# Side-chain changes in a minibinder against tRNA 2-thiouridine synthesizing protein B

The starting design was a helical minibinder of 70 residues, modelled against tRNA 2-thiouridine synthesizing protein B from Pseudoalteromonas.

Target sequence: MSTLHIISSIKACDQLQFVSHQDTILLCNDGCFGQTRISAGDANVVMLQTCASARGIVPEAGVKLISDKDWVELTINMKNSITW

Starting design: QLMRLKEELFKRLNAIERKVIEKAKSRGDEEFYEKPMQSVNVFREEIEMMSEDFYLDRKTALSILLEMVN

Predicted structure:
């Protein structure tokens, strides 16, 4: 089972829990500022390119930029999603 | 005018939902229905919570979703 965790604010970063290694964490909007605050473990961490660019944020090591197309594909392909 | 922007996006999303249902019905494929509907449900939430600054991002994502379900 894989879960898409949507983090769209700094506050949501503090609420993130129940992350397993099969999960993906999407940082978007102001959640992009929280890439060093989240407890991701071995989960896949991605950041929406348009949100990062608008904020001047460079992804840290291990954080991948994704396109809007990748975003839609994630919402289709993950078993479920949680917006924190 | 945030409410009008949300209403436009909801109309687009509802049209996508209808197309997903029609294609799933014609194909008889439950998996084809479930995956796109998961995306529809995610974007419905994201539109509810959006601010004006994110209108174009949501519009773009819905256009991409429509292309994928066509």
């Amino acid at each position: 089972m894989s879960t898409l965790h949507i983090i769209s604010s700094i506050k949501a970063c503090d609420q993130l829990q129940f992350v397993s290694h099969q999960d993906t964490i999407l940082l978007c909007n102001d959640g992009c500022f929280g890439q060093t605050r989240i407890s991701a473990g071995d989960a896949n961490v991605v950041m929406l390119q348009t949100c990062a660019s608008a904020r001047g944020i460079v992804p840290e090591a291990g954080v991948k930029l994704i396109s809007d197309k990748d975003w839609v594909e994630l919402t289709i392909n993950m078993k479920n999603s949680i917006t924190w | 005018q945030l409410m009008r922007l949300k209403e436009e996006l909801f109309k687009r999303l509802n049209a996508i939902e209808r197309k997903v249902i029609e294609k799933a019905k014609s194909r008889g494929d439950e998996e084809f229905y479930e995956k796109p509907m998961q995306s529809v449900n995610v974007f419905r939430e994201e539109i509810e919570m959006m601010s004006e600054d994110f209108y174009l991002d949501r519009k773009t994502a819905l256009s991409i979703l429509l292309e994928m379900v066509n």

The binder's second and third helices lay against the target helix running from Asp68 to Asn77. From helix 2, Lys35, Gln38, Ser39, Val42 and Phe43 gathered around target Thr75 and Ile76, while Met49 reached target Thr83. From helix 3, Arg58 and Ala61 met target Trp71, and Ile64, Leu65 and Met68 covered target Val72. Every structure and binding effect described here was predicted by computation, not measured.

## Variant 1: Ser39→Arg

Binder Ser39, in helix 2, hydrogen-bonded to target Thr75 and lay against both that residue and Ile76. With arginine in its place, the variant ranked worse than the starting design. It could not be placed reliably on the target, but a long, charged side chain probably fitted poorly where a small hydroxyl had sat.

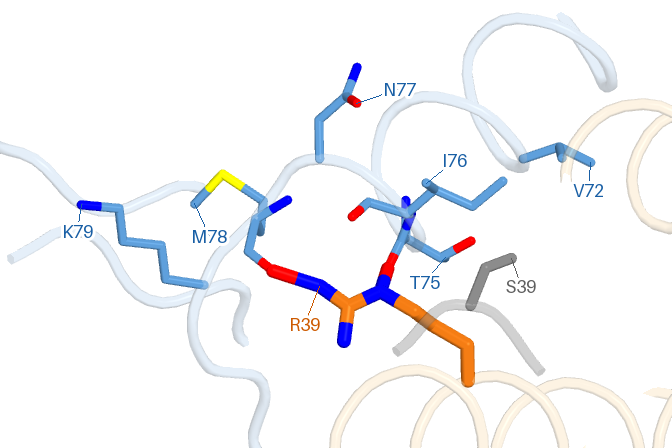
Ser39→Arg is shown with the old side chain in gray, the new one in orange, and target residues, including Thr75 and Ile76, in blue. In every panel, a dashed line is a polar contact in that particular model; the discussion ignores those that don't recur across predictions.

## Variant 2: Lys35→Glu

This mutation reversed the charge of binder Lys35, which rested on target Ile76. It was expected to hurt and was dropped. The resulting arrangement was uncertain; glutamate may have covered isoleucine less well than the longer hydrocarbon stem of lysine.

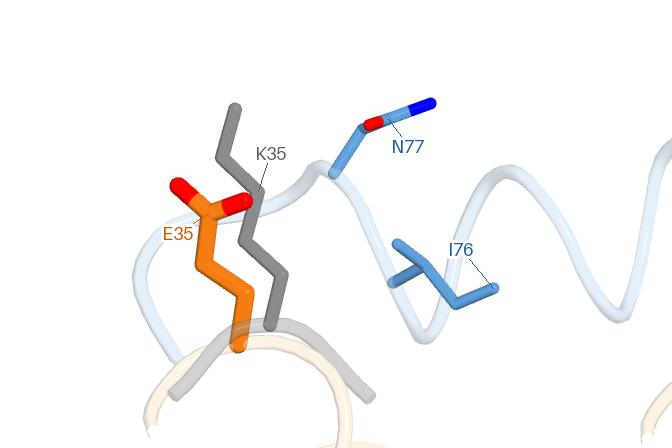
Lys35→Glu is overlaid on the earlier design's pose, beside target Ile76 and Asn77.

## Variant 3: Glu46→Val

Valine replaced binder Glu46, a helix 2 residue that only grazed target Ile6 and Thr83. The variant was inferior by the score, and its position on the target was unresolved. Such faint starting contacts explained little, although glutamate's reach or polarity may have mattered.

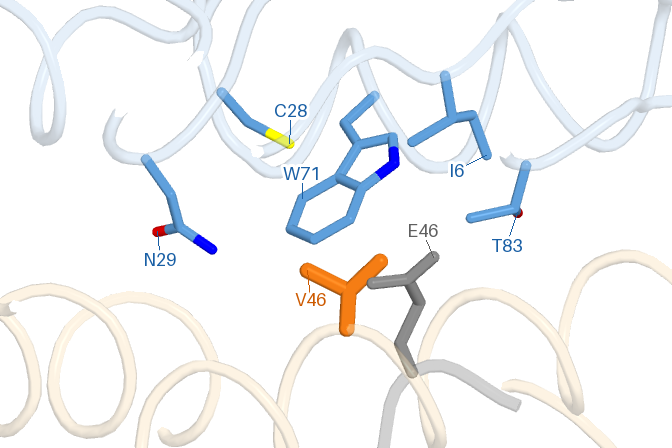
Glu46→Val appears with target Ile6, Trp71 and Thr83.

## Variant 4: Ala61→Arg

In helix 3, binder Ala61 set its methyl group against target Trp71. Substituting arginine made the design rank worse. No dependable model of the complex emerged, but the space beside the indole ring was probably too tight for so large a residue.

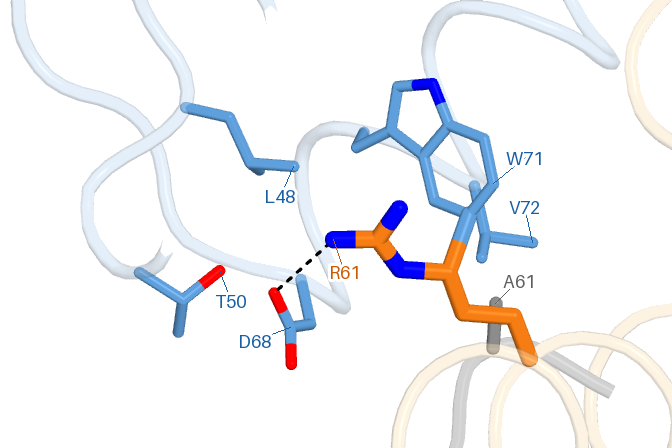
Ala61→Arg is drawn near target Asp68, Trp71 and Val72.

## Variant 5: Ile64→Gln

Binder Ile64, which touched target Asp68, Lys69 and Val72 from helix 3, was changed to glutamine. This mutation was expected to hurt. The new contacts could not be established, though a flexible amide would plausibly be a poor substitute for branched hydrocarbon next to valine.

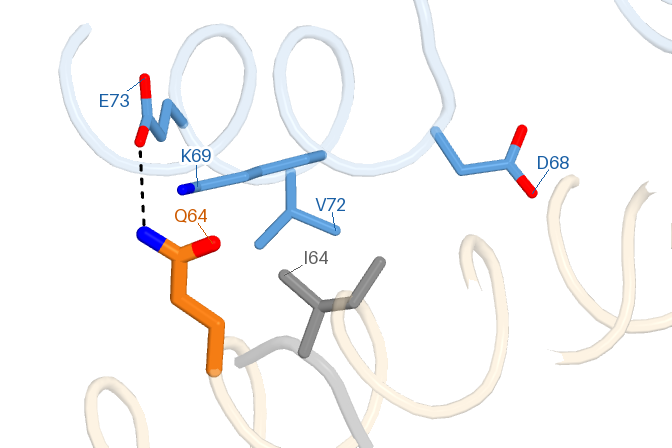
Ile64→Gln is shown among target Asp68, Lys69, Val72 and Glu73.

## Variant 6: Val42→Ser

Serine, smaller and more polar, replaced binder Val42 where helix 2 met target Thr75. The variant ranked worse, leaving the starting sequence as the best design so far. Its placement was unreliable, but losing valine's branched shape probably loosened the fit against the threonine.

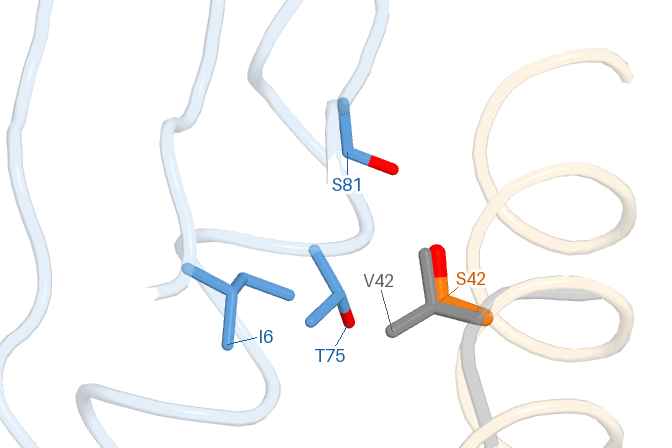
Val42→Ser is superimposed on the earlier design's pose, near target Ile6, Thr75 and Ser81.

## Variant 7: Gln38→Arg

Binder Gln38, in helix 2, formed hydrogen bonds to the target backbone at Thr75 and Met78. Its arginine variant was superior by the score and became the best design so far.

Arg38 bonded to the backbone of target Ile76 and Met78 and lay along Lys79. A guanidinium group is a good donor to backbone carbonyls, which perhaps outweighed the cost of approaching another positive charge.

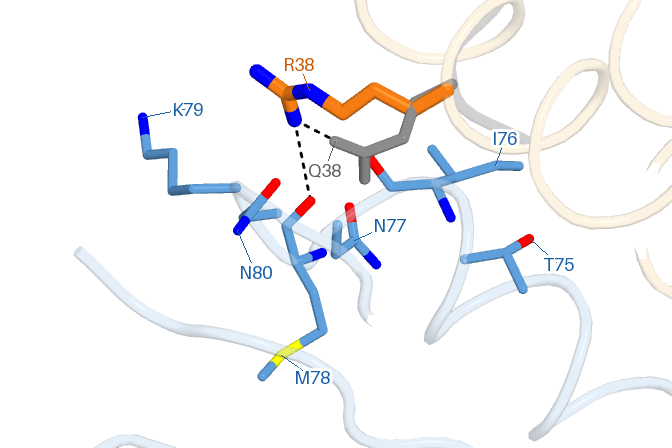
Gln38→Arg is drawn beside the target segment from Thr75 to Asn80.

## Variant 8: Glu45→Arg

With Arg38 retained, binder Glu45, which leaned on target Thr83, was changed to arginine. The variant ranked about level with the best design so far and was not kept. Arg45 hydrogen-bonded to target Ser81, while binder Met68 traded contact with target Lys69 for Ile76. These exchanges apparently brought no net benefit.

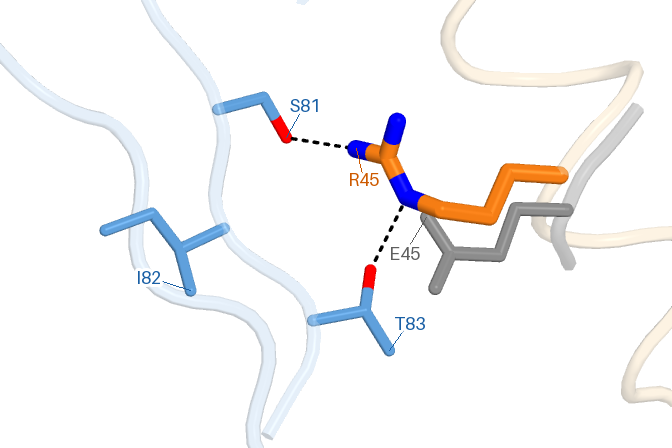
Glu45→Arg appears alongside target Ser81, Ile82 and Thr83.

## Variant 9: Val42→Thr

Binder Val42, still against target Thr75, was replaced by threonine, exchanging a methyl group for a hydroxyl. The mutation was expected to help and was carried forward with Arg38.

Thr42 preserved the contact with target Thr75 and added a hydrogen bond to Ser81 on a target strand. Binder Phe54 also reached target Ser8. Since serine had ranked worse here, a hydroxyl alone seemed insufficient; threonine probably suited the site because it also kept valine's branched shape.

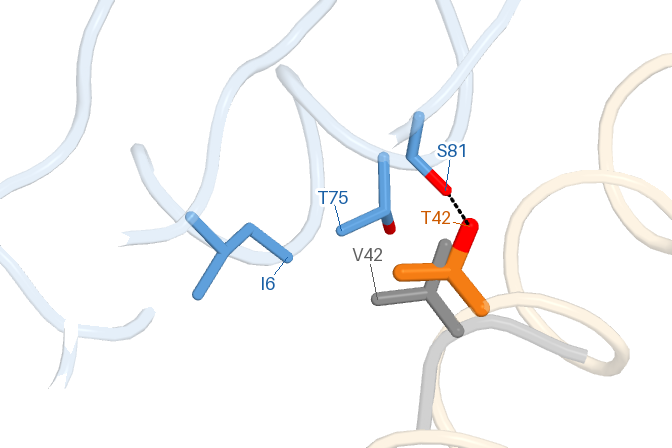
Val42→Thr is shown with target Ile6, Thr75 and Ser81.

## Variant 10: Glu45→Ser

Shortening binder Glu45 to serine removed much of the side chain that touched target Thr83. The ranking hardly moved, and glutamate stayed. Ser45 made no lasting contact with the target. Together with the arginine variant, this suggested that position 45 contributed little.

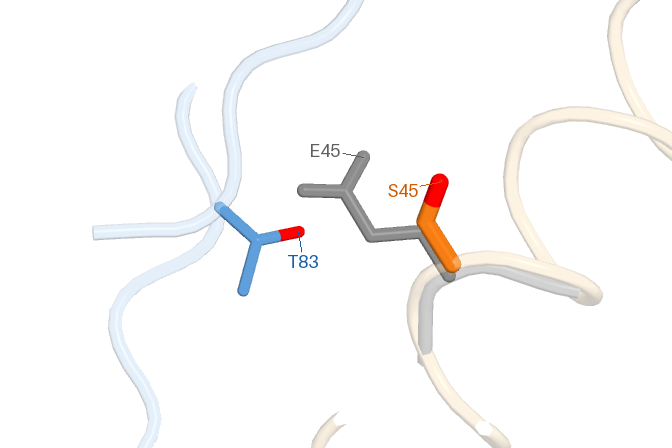
Glu45→Ser is drawn next to target Thr83.

## Variant 11: Glu46→Lys

In the best design so far, binder Glu46 lay against target Ile6 and Thr83 and hydrogen-bonded to the latter. A lysine there ranked far worse. The complex could not be modelled with confidence, but lysine's ammonium group cannot accept a hydrogen bond as a carboxylate does, which may account for the loss.

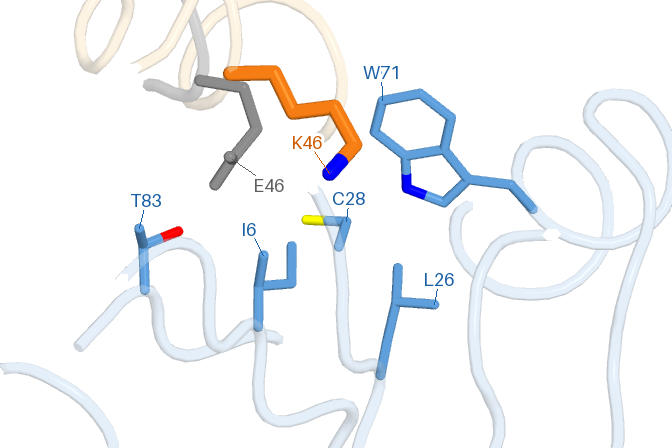
Glu46→Lys is laid onto the earlier design's pose, near target Ile6, Trp71 and Thr83.

## Variant 12: Ser39→Asp

Aspartate replaced binder Ser39, the hydrogen-bond partner of target Thr75 and neighbor of Ile76. This variant was far inferior by the score, with no trustworthy placement. Burying a carboxylate there was probably costly. As both charges had now fared poorly, the site seemed to favor a small, neutral residue.

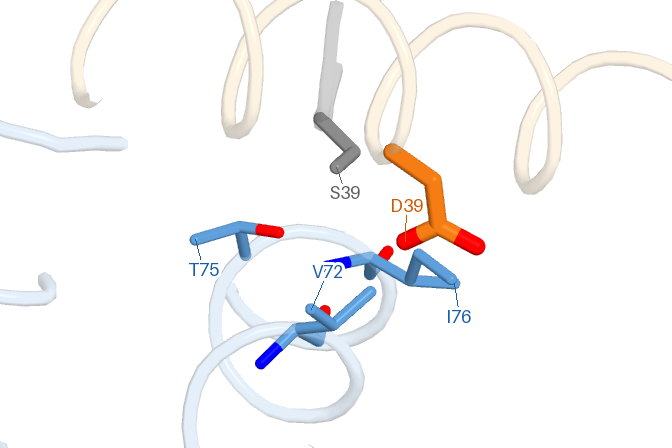
Ser39→Asp is overlaid on the earlier design's pose, with target Val72, Thr75 and Ile76.

## Variant 13: Glu46→Ser

Binder Glu46, in contact with target Ile6 and Thr83, was next shortened to serine. The mutation was expected to hurt greatly and was discarded.

Ser46 only brushed target Trp71. Elsewhere, binder Arg38 gained a hydrogen bond to the backbone of target Met78, binder Glu45 gained one to target Thr83, and binder Phe54 shifted from target Ser8 to Cys51. These evidently did not compensate. Valine, lysine and serine together implied that position 46 needed glutamate's combination of length and carboxylate.

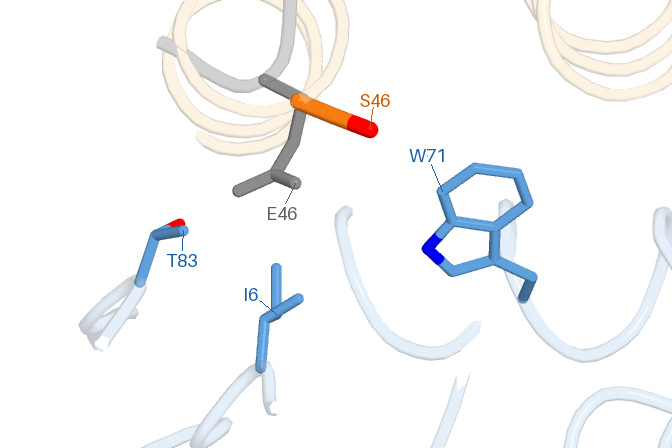
Glu46→Ser appears near target Ile6, Trp71 and Thr83.

## Variant 14: Arg58→Leu

Binder Arg58, which lay against target Trp71 from helix 3, was replaced by leucine. The variant ranked far better and became the best design so far, carrying Arg38, Thr42 and Leu58.

Leu58 still touched target Trp71. Binder Ser51 and Asp53 gained hydrogen bonds to target Asn29, and binder Phe54 moved from target Ser8 to Cys28. A compact, nonpolar side chain probably suited the indole better and may have let this end of the helix settle against the target loop.

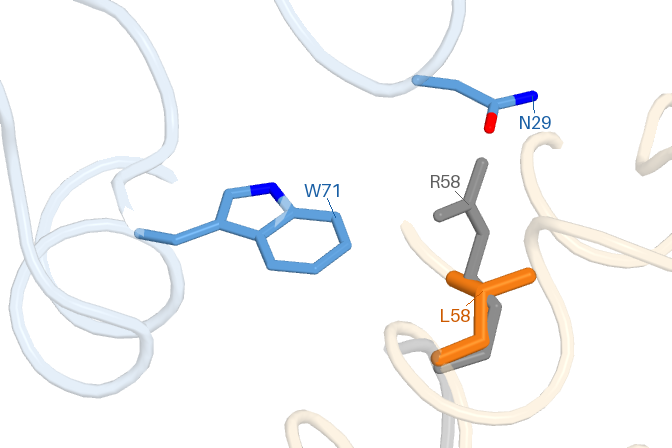
Arg58→Leu is shown with target Asn29 and Trp71.

## Variant 15: Phe54→Leu

Near the start of helix 3, binder Phe54 touched target Cys28, Asn29 and Trp71. A leucine there was about equivalent by the score, so phenylalanine remained.

Leu54 kept only the contact with target Asn29. Binder Asp57 gained contacts with target Thr50 and Asp68, and binder Asp53 moved away from the like charge of target Asp30. Meanwhile, binder Ala61 and Met68 lost touch with target Trp71 and Lys69, respectively. The gains and losses may have cancelled.

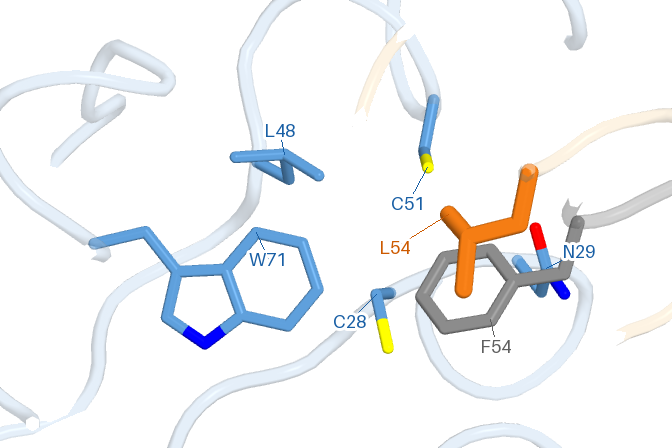
Phe54→Leu is drawn among target Cys28, Asn29 and Trp71.

## Variant 16: Met49→Ser

Binder Met49, resting on target Thr83 near the end of helix 2, became serine. The mutation was expected to make little difference and was not adopted. Ser49 scarcely reached target Thr83, while binder Thr42 fitted more closely against target Ser81. The methionine contact appeared dispensable.

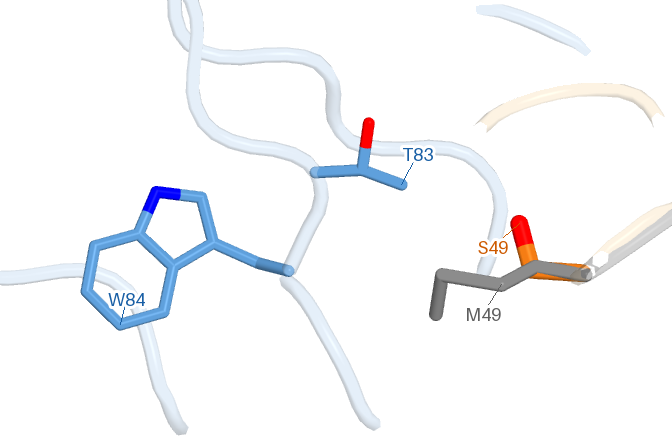
Met49→Ser appears beside target Thr83 and Trp84.

## The final design

The best design overall was variant 14, combining Gln38→Arg, Val42→Thr and Arg58→Leu. It ranked far better than the start, and its interface was predicted with confidence.

Final sequence: QLMRLKEELFKRLNAIERKVIEKAKSRGDEEFYEKPMRSVNTFREEIEMMSEDFYLDLKTALSILLEMVN

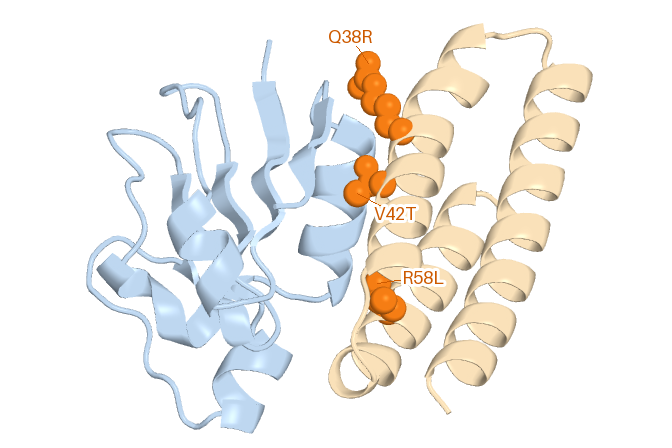
The final complex is shown with the target in pale blue, the binder in pale orange, and side chains that differ from the start as orange spheres.

## What the target wants from a binder

The predictions favored nonpolar cover for target Trp71 and Val72: leucine at binder position 58, small alanine at 61 and isoleucine at 64. Binder Phe43, Leu65 and Met68 shared this surface but were never varied.

Along binder helix 2, they favored polar groups of the proper size: Lys35 against target Ile76, Arg38 bonding to the target backbone, small Ser39 at target Thr75, branched Thr42 reaching target Ser81, and Glu46 meeting target Ile6 and Thr83. Binder positions 45, 49 and 54 tolerated the substitutions tried.

By these predictions, the changes to avoid in the binder were a charged residue at 39, arginine at 61, glutamate at 35, glutamine at 64, loss of branching at 42 and removal of the glutamate at 46.